Substitutions in a nanobody against a Brachyspira DUF3221 protein

The target is a DUF3221 domain-containing protein from Brachyspira, and the sequence used here may be a single domain of it. The site combines strands, a helical region rich in tyrosine, and a loop with acidic side chains.

Target sequence: MKKLIKPFLTIFILISLIACNNTLNKVKGKTYANEQSASIVAFKGKIAYLMMGGMEIGEVELAAKYKNKLVYVKENIDYYYVFILEGNTLYGRYMPLYQIGYIGGIKNIEIDDSFIPLKLVK

Starting nanobody: QLQLVESGGGLVQAGGSLRLSCTASGSANYMGWFRQGPGKEREFVAYINLRNGRTYYADSVKGRFTISRDNAKNTLYLQMNSLKSEDTAVYYCAAERIIDYDLETVWGKGTRVTVSS

Here is the predicted structure of the unmutated complex.
């Protein structure tokens, strides 16, 4: 079992890298939190529960995804909620509706110090 | 492919008015206006959520500019009143469209507004 042949291990790694384009499946059923910032996101799939900065946003719906990036919205709240998964750390922030267009789309969003790191919670 | 065509730019005296138009070749979730003045970075002007009609304005244009839409013509408007020399810029229409969980931003080529004293 641990004696994987090198070609199979290489193919498995490549398949796993291709599967990383399905970040929604990777977070499904998981909860990420940062206690210091009072932030929680619990993914059920296209629906997630969100509290951010101690403010309960409630249920949010997936609007867009690109590679390791997920963008959620809630009707009548004029923010994008952006999550970027790197390893077991989920980086989260909110952005005004017009800001994604200003930077040229979801593919150009990069982690910076405006993001809150959220750790996987079991 | 979503395409945006702006019109209505031109030369106007300070204190005057212009109305910009942006015709979209298809639907979008959000639309708005940005501008780039001489030697300046592109900046936000006004935005509308096409689903619920809510509007947003940069502080520098509040009370002077009004964004609106005509759904029948698939056209976005920017009414610019009480124009100042600092409003001189190329004005860009932008749209954000969500299709199959892909958020795409599309830009028009821009329309030039020059405000003379």
């Amino acid at each position: 079992m641990k004696k994987l042949i090198k070609p199979f291990l290489t193919i498995f790694i490549l398949i796993s890298l291709i599967a990383c384009n399905n970040t929604l499946n990777k977070v499904k059923g998981k909860t990420y939190a940062n206690e210091q910032s009072a932030s929680i996101v619990a993914f059920k799939g296209k629906i997630a529960y969100l509290m951010m900065g101690g403010m309960e946003i409630g249920e949010v719906e997936l609007a867009a995804k690109y590679k390791n990036k997920l963008v959620y919205v809630k009707e009548n709240i004029d923010y994008y909620y952006v999550f970027i998964l790197e390893g077991n750390t989920l980086y989260g922030r909110y952005m005004p509706l017009y800001q994604i267009g200003y930077i040229g789309g979801i593919k150009n969003i990069e982690i910076d110090d405006s993001f809150i790191p959220l750790k996987l919670v079991k | 492919q979503l395409q945006l065509v702006e019109s209505g730019g031109g030369l106007v005296q300070a204190g005057g008015s212009l109305r910009l138009s942006c015709t979209a070749s298809g639907s979008a979730n959000y639309m708005g206006w940005f501008r780039q003045g001489p030697g300046k970075e592109r900046e936000f002007v006004a935005y509308i959520n096409l689903r619920n009609g809510r509007t947003y304005y940069a502080d520098s244009v509040k009370g002077r500019f009004t964004i609106s839409r005509d759904n029948a013509k698939n056209t976005l408007y920017l009414q610019m009143n009480s124009l100042k020399s600092e409003d001189t810029a190329v004005y860009y229409c932008a749209a954000e469209r969500i299709i199959d969980y892909d958020l795409e931003t599309v830009w028009g080529k821009g329309t030039r507004v020059t405000v003379s004293s």

Every structure and binding change described here comes from computer prediction, and none is measured at the bench. Residues are numbered sequentially along each chain, without an antibody numbering scheme. All substitutions are in the binder, and each variant is built on and compared with the incumbent, the best design so far.

1. Arg51→Lys replaces an arginine that only grazes target Glu75. With the starting design as reference, predicted binding is better, and the variant becomes the incumbent. The lysine keeps the positive charge and also just brushes Glu75, so the contacts do not explain the gain.

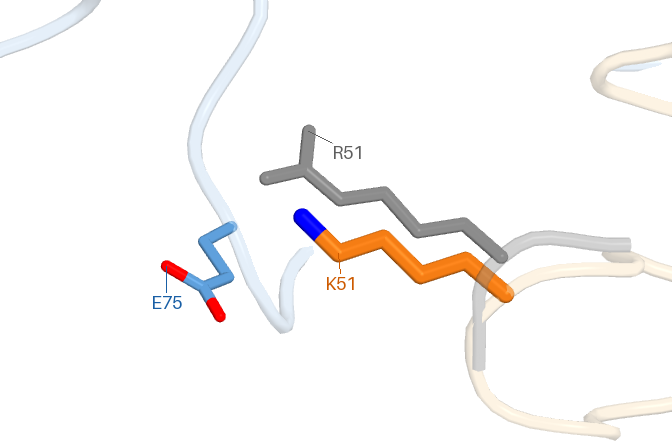
Arg51→Lys beside target Glu75, with the old side chain in gray, the new one in orange and the target in blue. In every panel, a dashed line is a polar contact in that particular model; the discussion ignores those that don't recur across predictions.

2. Tyr30→His changes a ring that rests against target Tyr80 and Leu97. The prediction flags this as possibly neutral for affinity, and Tyr30 stays. Histidine keeps the Leu97 contact and hydrogen-bonds to Tyr80, while binder Phe34, Asn49 and Tyr101 gain packing elsewhere. The smaller, more polar ring seems to trade one interaction for another of similar worth.

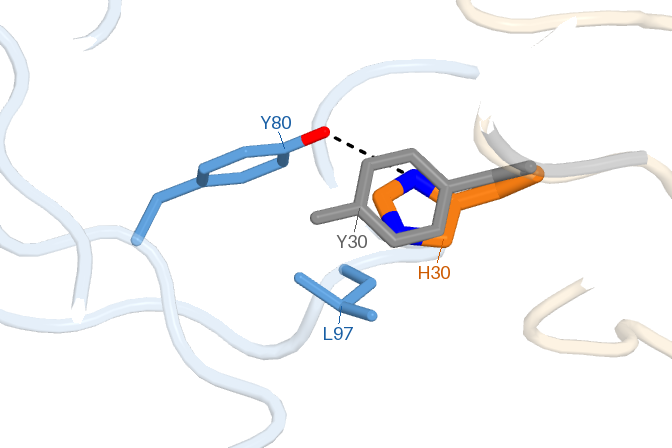
Tyr30→His with target Tyr80 and Leu97.

3. Tyr47→Phe removes the hydroxyl from a ring lying against target Leu97 and Tyr98. Against the incumbent, it likely ties on predicted binding and is not kept. Phenylalanine holds on to Tyr98 but loses Leu97, which suggests that neither the hydroxyl nor that contact contributes much.

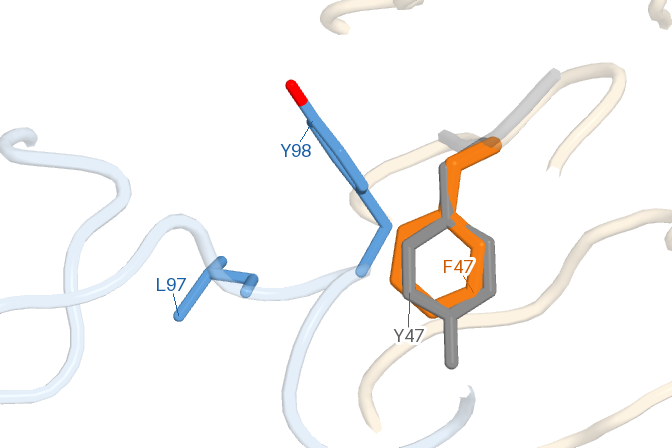
Tyr47→Phe with target Leu97 and Tyr98.

4. Glu96→Phe and Thr105→Gly come together. The glutamate hydrogen-bonds to target Tyr80 and the backbone of target Gly101, and the threonine sits against that same glycine. Introduced into the binder, the pair severely compromises predicted affinity and is dropped. The variant cannot be placed reliably on the target, so there are no new contacts to read. A bulky ring in place of a hydrogen-bond acceptor is a plausible cause, but the two substitutions cannot be separated here.

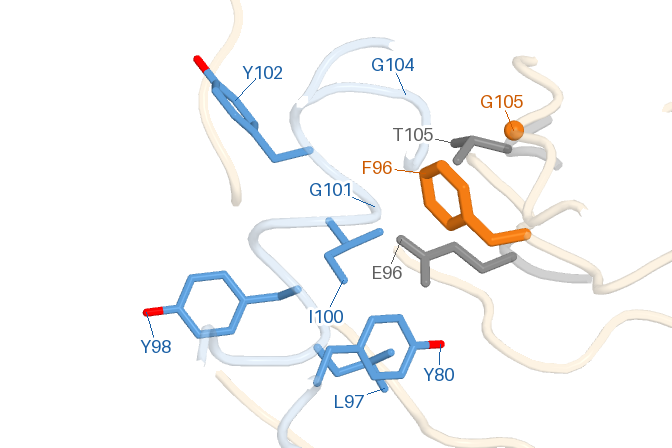
Glu96→Phe and Thr105→Gly among target residues including Tyr80, Tyr98 and Gly101.

5. Tyr101→Val alters a residue that hydrogen-bonds to target Lys46, lies against target Lys46, Leu62, Ala63 and Lys65, and pairs its backbone with that of Lys65. Relative to the incumbent, computed binding is worse, and the tyrosine stays. The binding geometry is uncertain, but valine is probably too short to span this surface, and it has no hydroxyl to offer the lysine.

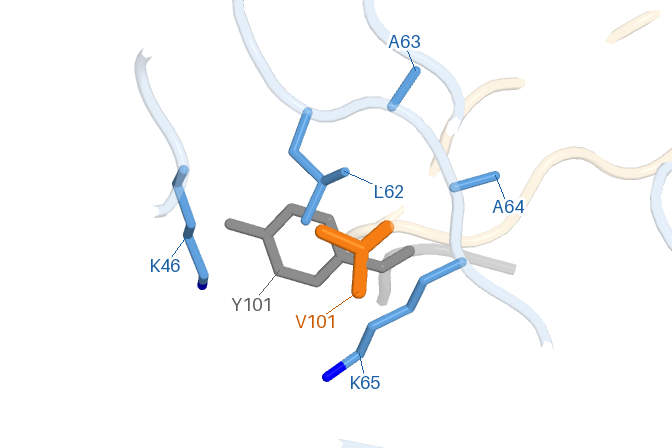
Tyr101→Val with target Lys46 and Leu62 through Lys65.

6. Tyr101→Trp enlarges the same ring beside target Lys46 and Lys65, while Thr105→Gln lengthens the side chain touching target Gly101. The prediction flags a possible affinity loss, and neither is kept. Again no dependable arrangement emerges. Tryptophan may not reproduce the fit and hydrogen bonding of tyrosine, although the glutamine could also be responsible.

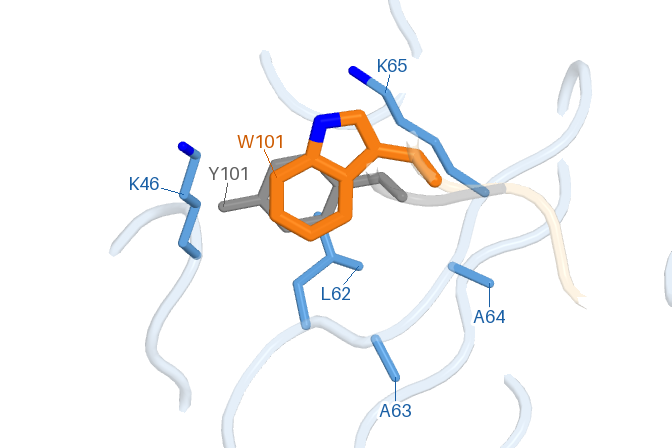
Tyr101→Trp with target Lys46 and Leu62 through Lys65.

7. Asn52→Tyr replaces a hydrogen-bond partner of target Asp78, and Thr105→Met replaces the threonine against target Gly101. Against the incumbent, the pair likely wins on predicted binding, and both are carried forward. The tyrosine hydrogen-bonds to target Glu75 and lies along both Glu75 and Asn76. The methionine keeps the Gly101 contact, and binder Glu96 gains packing against target Tyr80. Larger side chains may cover more of the surface, though neither can be credited alone.

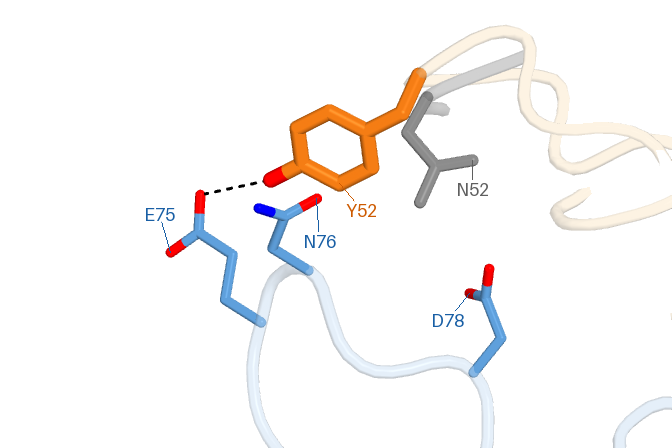
Asn52→Tyr with target Glu75, Asn76 and Asp78.

8. Tyr47→Trp enlarges the ring by target Leu97 and Tyr98, and Glu96→Phe replaces the glutamate that touches and hydrogen-bonds to target Tyr80. Together they leave modelled affinity badly compromised, and the incumbent stands. No trustworthy complex is predicted. Both variants containing Phe96 fall steeply, which casts suspicion on it, although each carries a second change.

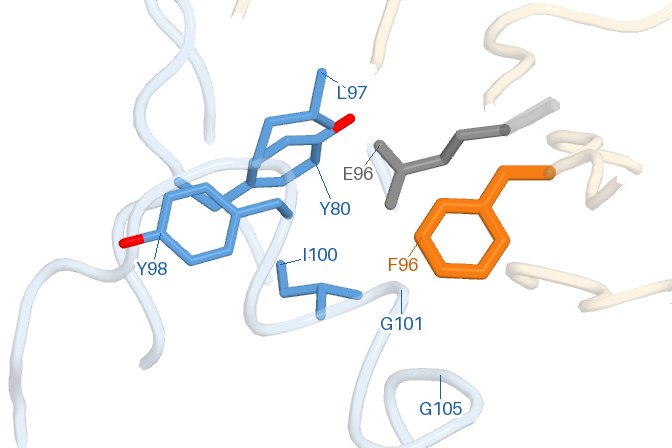
Glu96→Phe among target residues including Tyr80, Leu97 and Tyr98.

9. Leu103→Ile reshapes a side chain nestled against target Tyr80 and Ile100. With the incumbent as reference, predicted binding is far better, and the variant takes its place. Isoleucine keeps those contacts and adds target Ala64 and Val71. Binder Ile98 now reaches target Tyr80, while binder Tyr101 loses target Ala63. Since the two isomers differ in where they branch, the likely reason is a closer fit to this hydrophobic patch between strands and helix.

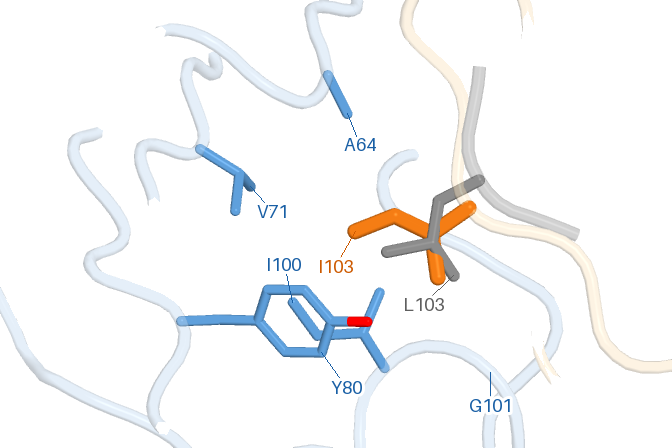
Leu103→Ile with target Ala64, Val71, Tyr80 and Ile100.

10. Tyr30→Ser shrinks the residue against target Leu97, and Met105→Phe puts a ring where methionine meets target Tyr98 and Gly101. The computed result signals a possible affinity loss, so both are set aside. Serine hardly reaches Leu97, and phenylalanine keeps Gly101 but exchanges Tyr98 for target Tyr102. Binder Glu96 gains a hydrogen bond to the target Gly101 backbone, while binder Ile98 leaves target Tyr80. Lost packing at either substituted position could account for the result.

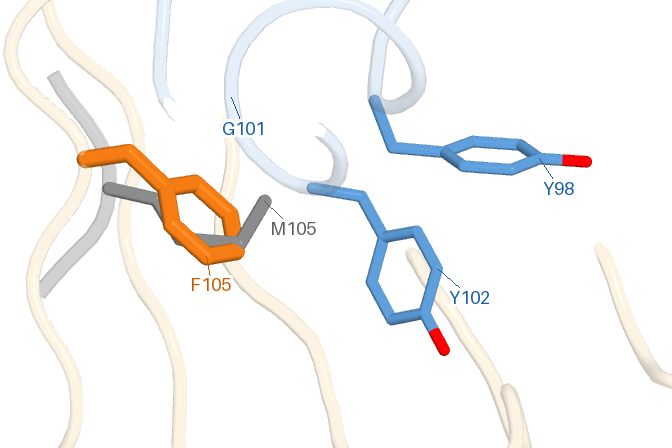
Met105→Phe with target Tyr98, Gly101 and Tyr102.

11. Glu96→Thr shortens the side chain that leans on and hydrogen-bonds to target Tyr80. Against the incumbent, it likely loses on predicted binding by a wide margin, and Glu96 stays. Threonine only skims Tyr80, and binder Tyr47, Ile98 and Met105 lose their contacts with target Leu97, Tyr80 and Tyr98, respectively. This variant isolates the position, suggesting that the reach and carboxylate of glutamate hold the surrounding interface in place.

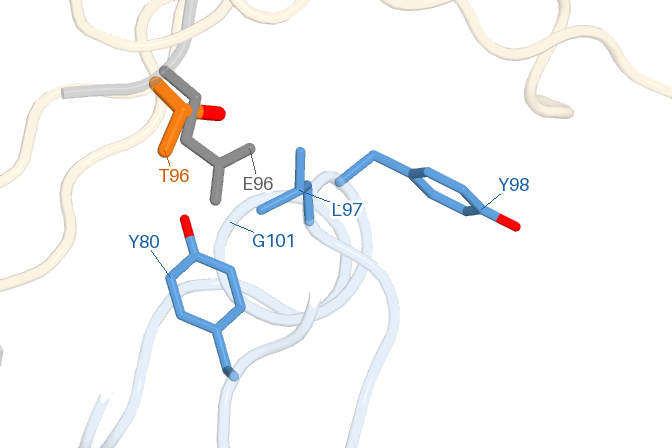
Glu96→Thr with target Tyr80, Leu97, Tyr98 and Gly101.

12. Arg97→Val changes a residue with no lasting target contact. Introduced into the binder, it compromises expected affinity and is not kept. Valine makes no lasting contact either, but its neighbours shift: binder Ile98 loses target Tyr80, binder Glu96 bonds to the target Gly101 backbone, and binder Tyr101 meets target Ala64. Direct contacts offer no explanation, though the arginine may help shape the binder's loop.

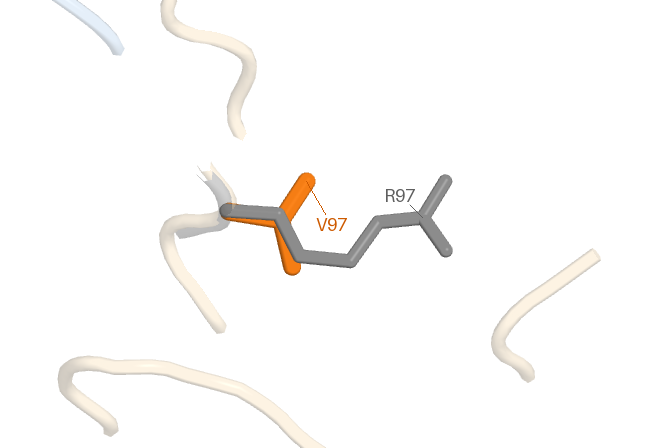
Arg97→Val, with no target residue near enough to draw.

13. Met105→Gly removes the side chain lying across target Tyr98 and Gly101. Compared with the incumbent, modelled binding is worse, and methionine stays. The new glycine scarcely touches Gly101, and binder Ile98 loses target Tyr80. Binder Glu96 picks up contacts with target Tyr98 and Gly101, but these apparently cannot replace a long, flexible nonpolar chain against the helix.

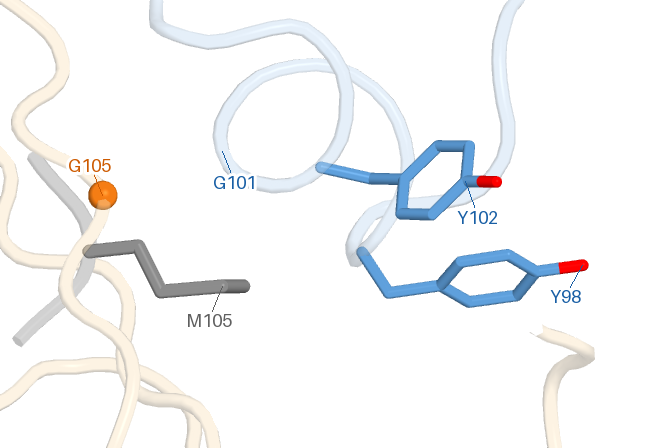
Met105→Gly with target Tyr98, Gly101 and Tyr102.

14. Tyr52→Phe takes the hydroxyl from a residue that hydrogen-bonds to target Glu75 and covers Glu75 and Asn76. The prediction marks it as possibly making no difference to affinity, and Tyr52 remains. Phenylalanine keeps the packing without the hydrogen bond, so the ring probably matters more. A hydrogen bond at a protein surface often adds little because water can satisfy the same groups.

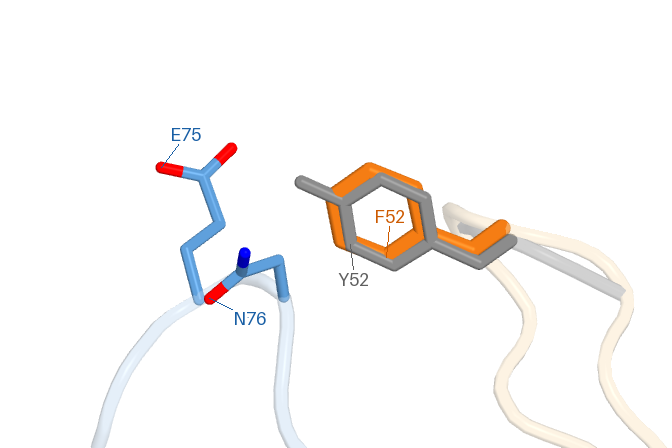
Tyr52→Phe with target Glu75 and Asn76.

15. Asp102→Leu replaces an acid in glancing contact with target Ala63, Ala64 and Ile106. Against the incumbent, it likely loses on computed binding and is dropped. Leucine only brushes the alanines, binder Glu96 bonds to the target Gly101 backbone, and binder Ile98 again loses target Tyr80. Nonpolar neighbours do not guarantee that a nonpolar residue will pack, and the aspartate may instead support the loop's conformation.

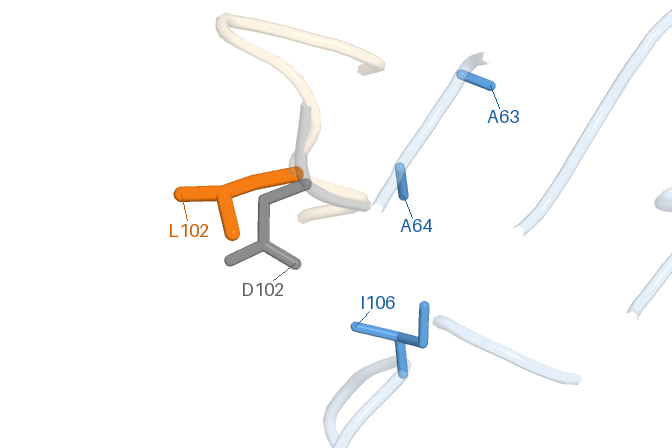
Asp102→Leu with target Ala63, Ala64 and Ile106.

16. Tyr101→Gly strips away the ring that engages target Lys46, Leu62 and Lys65, and Met105→Thr shortens the side chain on target Tyr98 and Gly101. Together they give a predicted affinity that is greatly compromised, and neither is kept. Glycine loses the hydrogen bonds to Lys46 and Lys65 and merely grazes the target strand. Threonine retains only Gly101, and binder Trp107 loses target Tyr102. Both regions lose contact, so both substitutions may contribute.

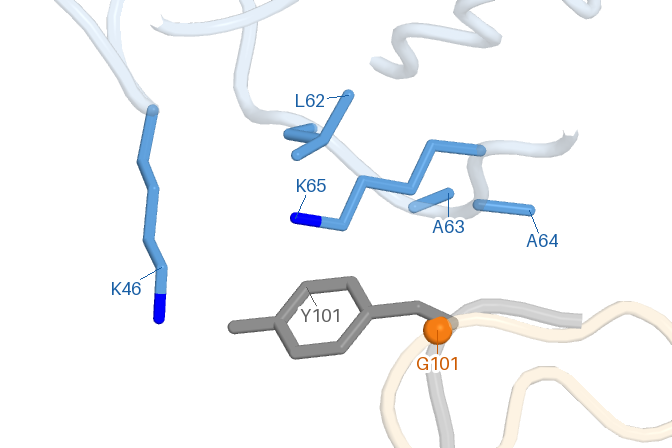
Tyr101→Gly with target Lys46 and Leu62 through Lys65.

The best design overall is variant 9, which carries Arg51→Lys, Asn52→Tyr, Leu103→Ile and Thr105→Met. Its predicted binding is far better than that of the starting nanobody, and its interface is modelled with confidence.

Final nanobody: QLQLVESGGGLVQAGGSLRLSCTASGSANYMGWFRQGPGKEREFVAYINLKYGRTYYADSVKGRFTISRDNAKNTLYLQMNSLKSEDTAVYYCAAERIIDYDIEMVWGKGTRVTVSS

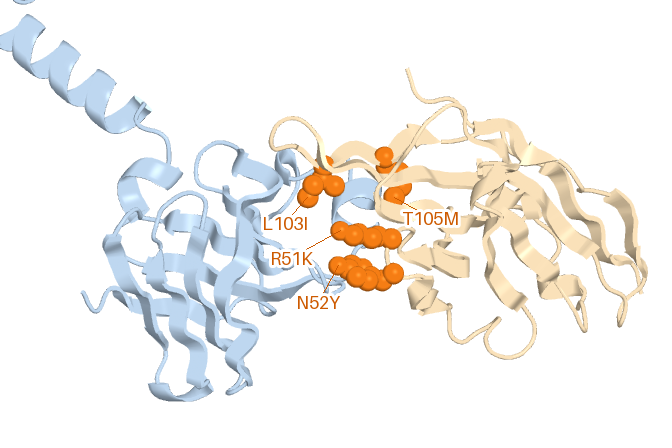
The final complex, with the target in pale blue, the binder in pale orange and the side chains that differ from the start as orange spheres.

Against this target, the predictions favor a binder organized around target Tyr80. The clearest preferences are glutamate at binder position 96, which hydrogen-bonds to that tyrosine, and isoleucine at 103, which fits among target Ala64, Val71, Tyr80 and Ile100. They also favor binder Tyr101 against target Lys46 and the strand bearing Lys65, and binder Met105 across target Tyr98 and Gly101, although methionine is compared in isolation only with glycine.

At the target's acidic loop, the predictions favor lysine at binder position 51, which forms a salt bridge with target Glu75 in the final model, and accept tyrosine or phenylalanine at 52. Binder Asn49, Arg54 and Tyr56 engage target Asp78, and binder Phe34, Phe44 and Trp107 meet the target's helical tyrosines, but none of these is varied. Histidine at binder position 30 and phenylalanine at 47 are tolerated without predicted gain.

The predictions argue against replacing binder Glu96 or Tyr101 and against removing the side chain at 105. They also disfavor the nonpolar replacements tried for binder Arg97 and Asp102, which appear to matter despite having little or no contact with the target.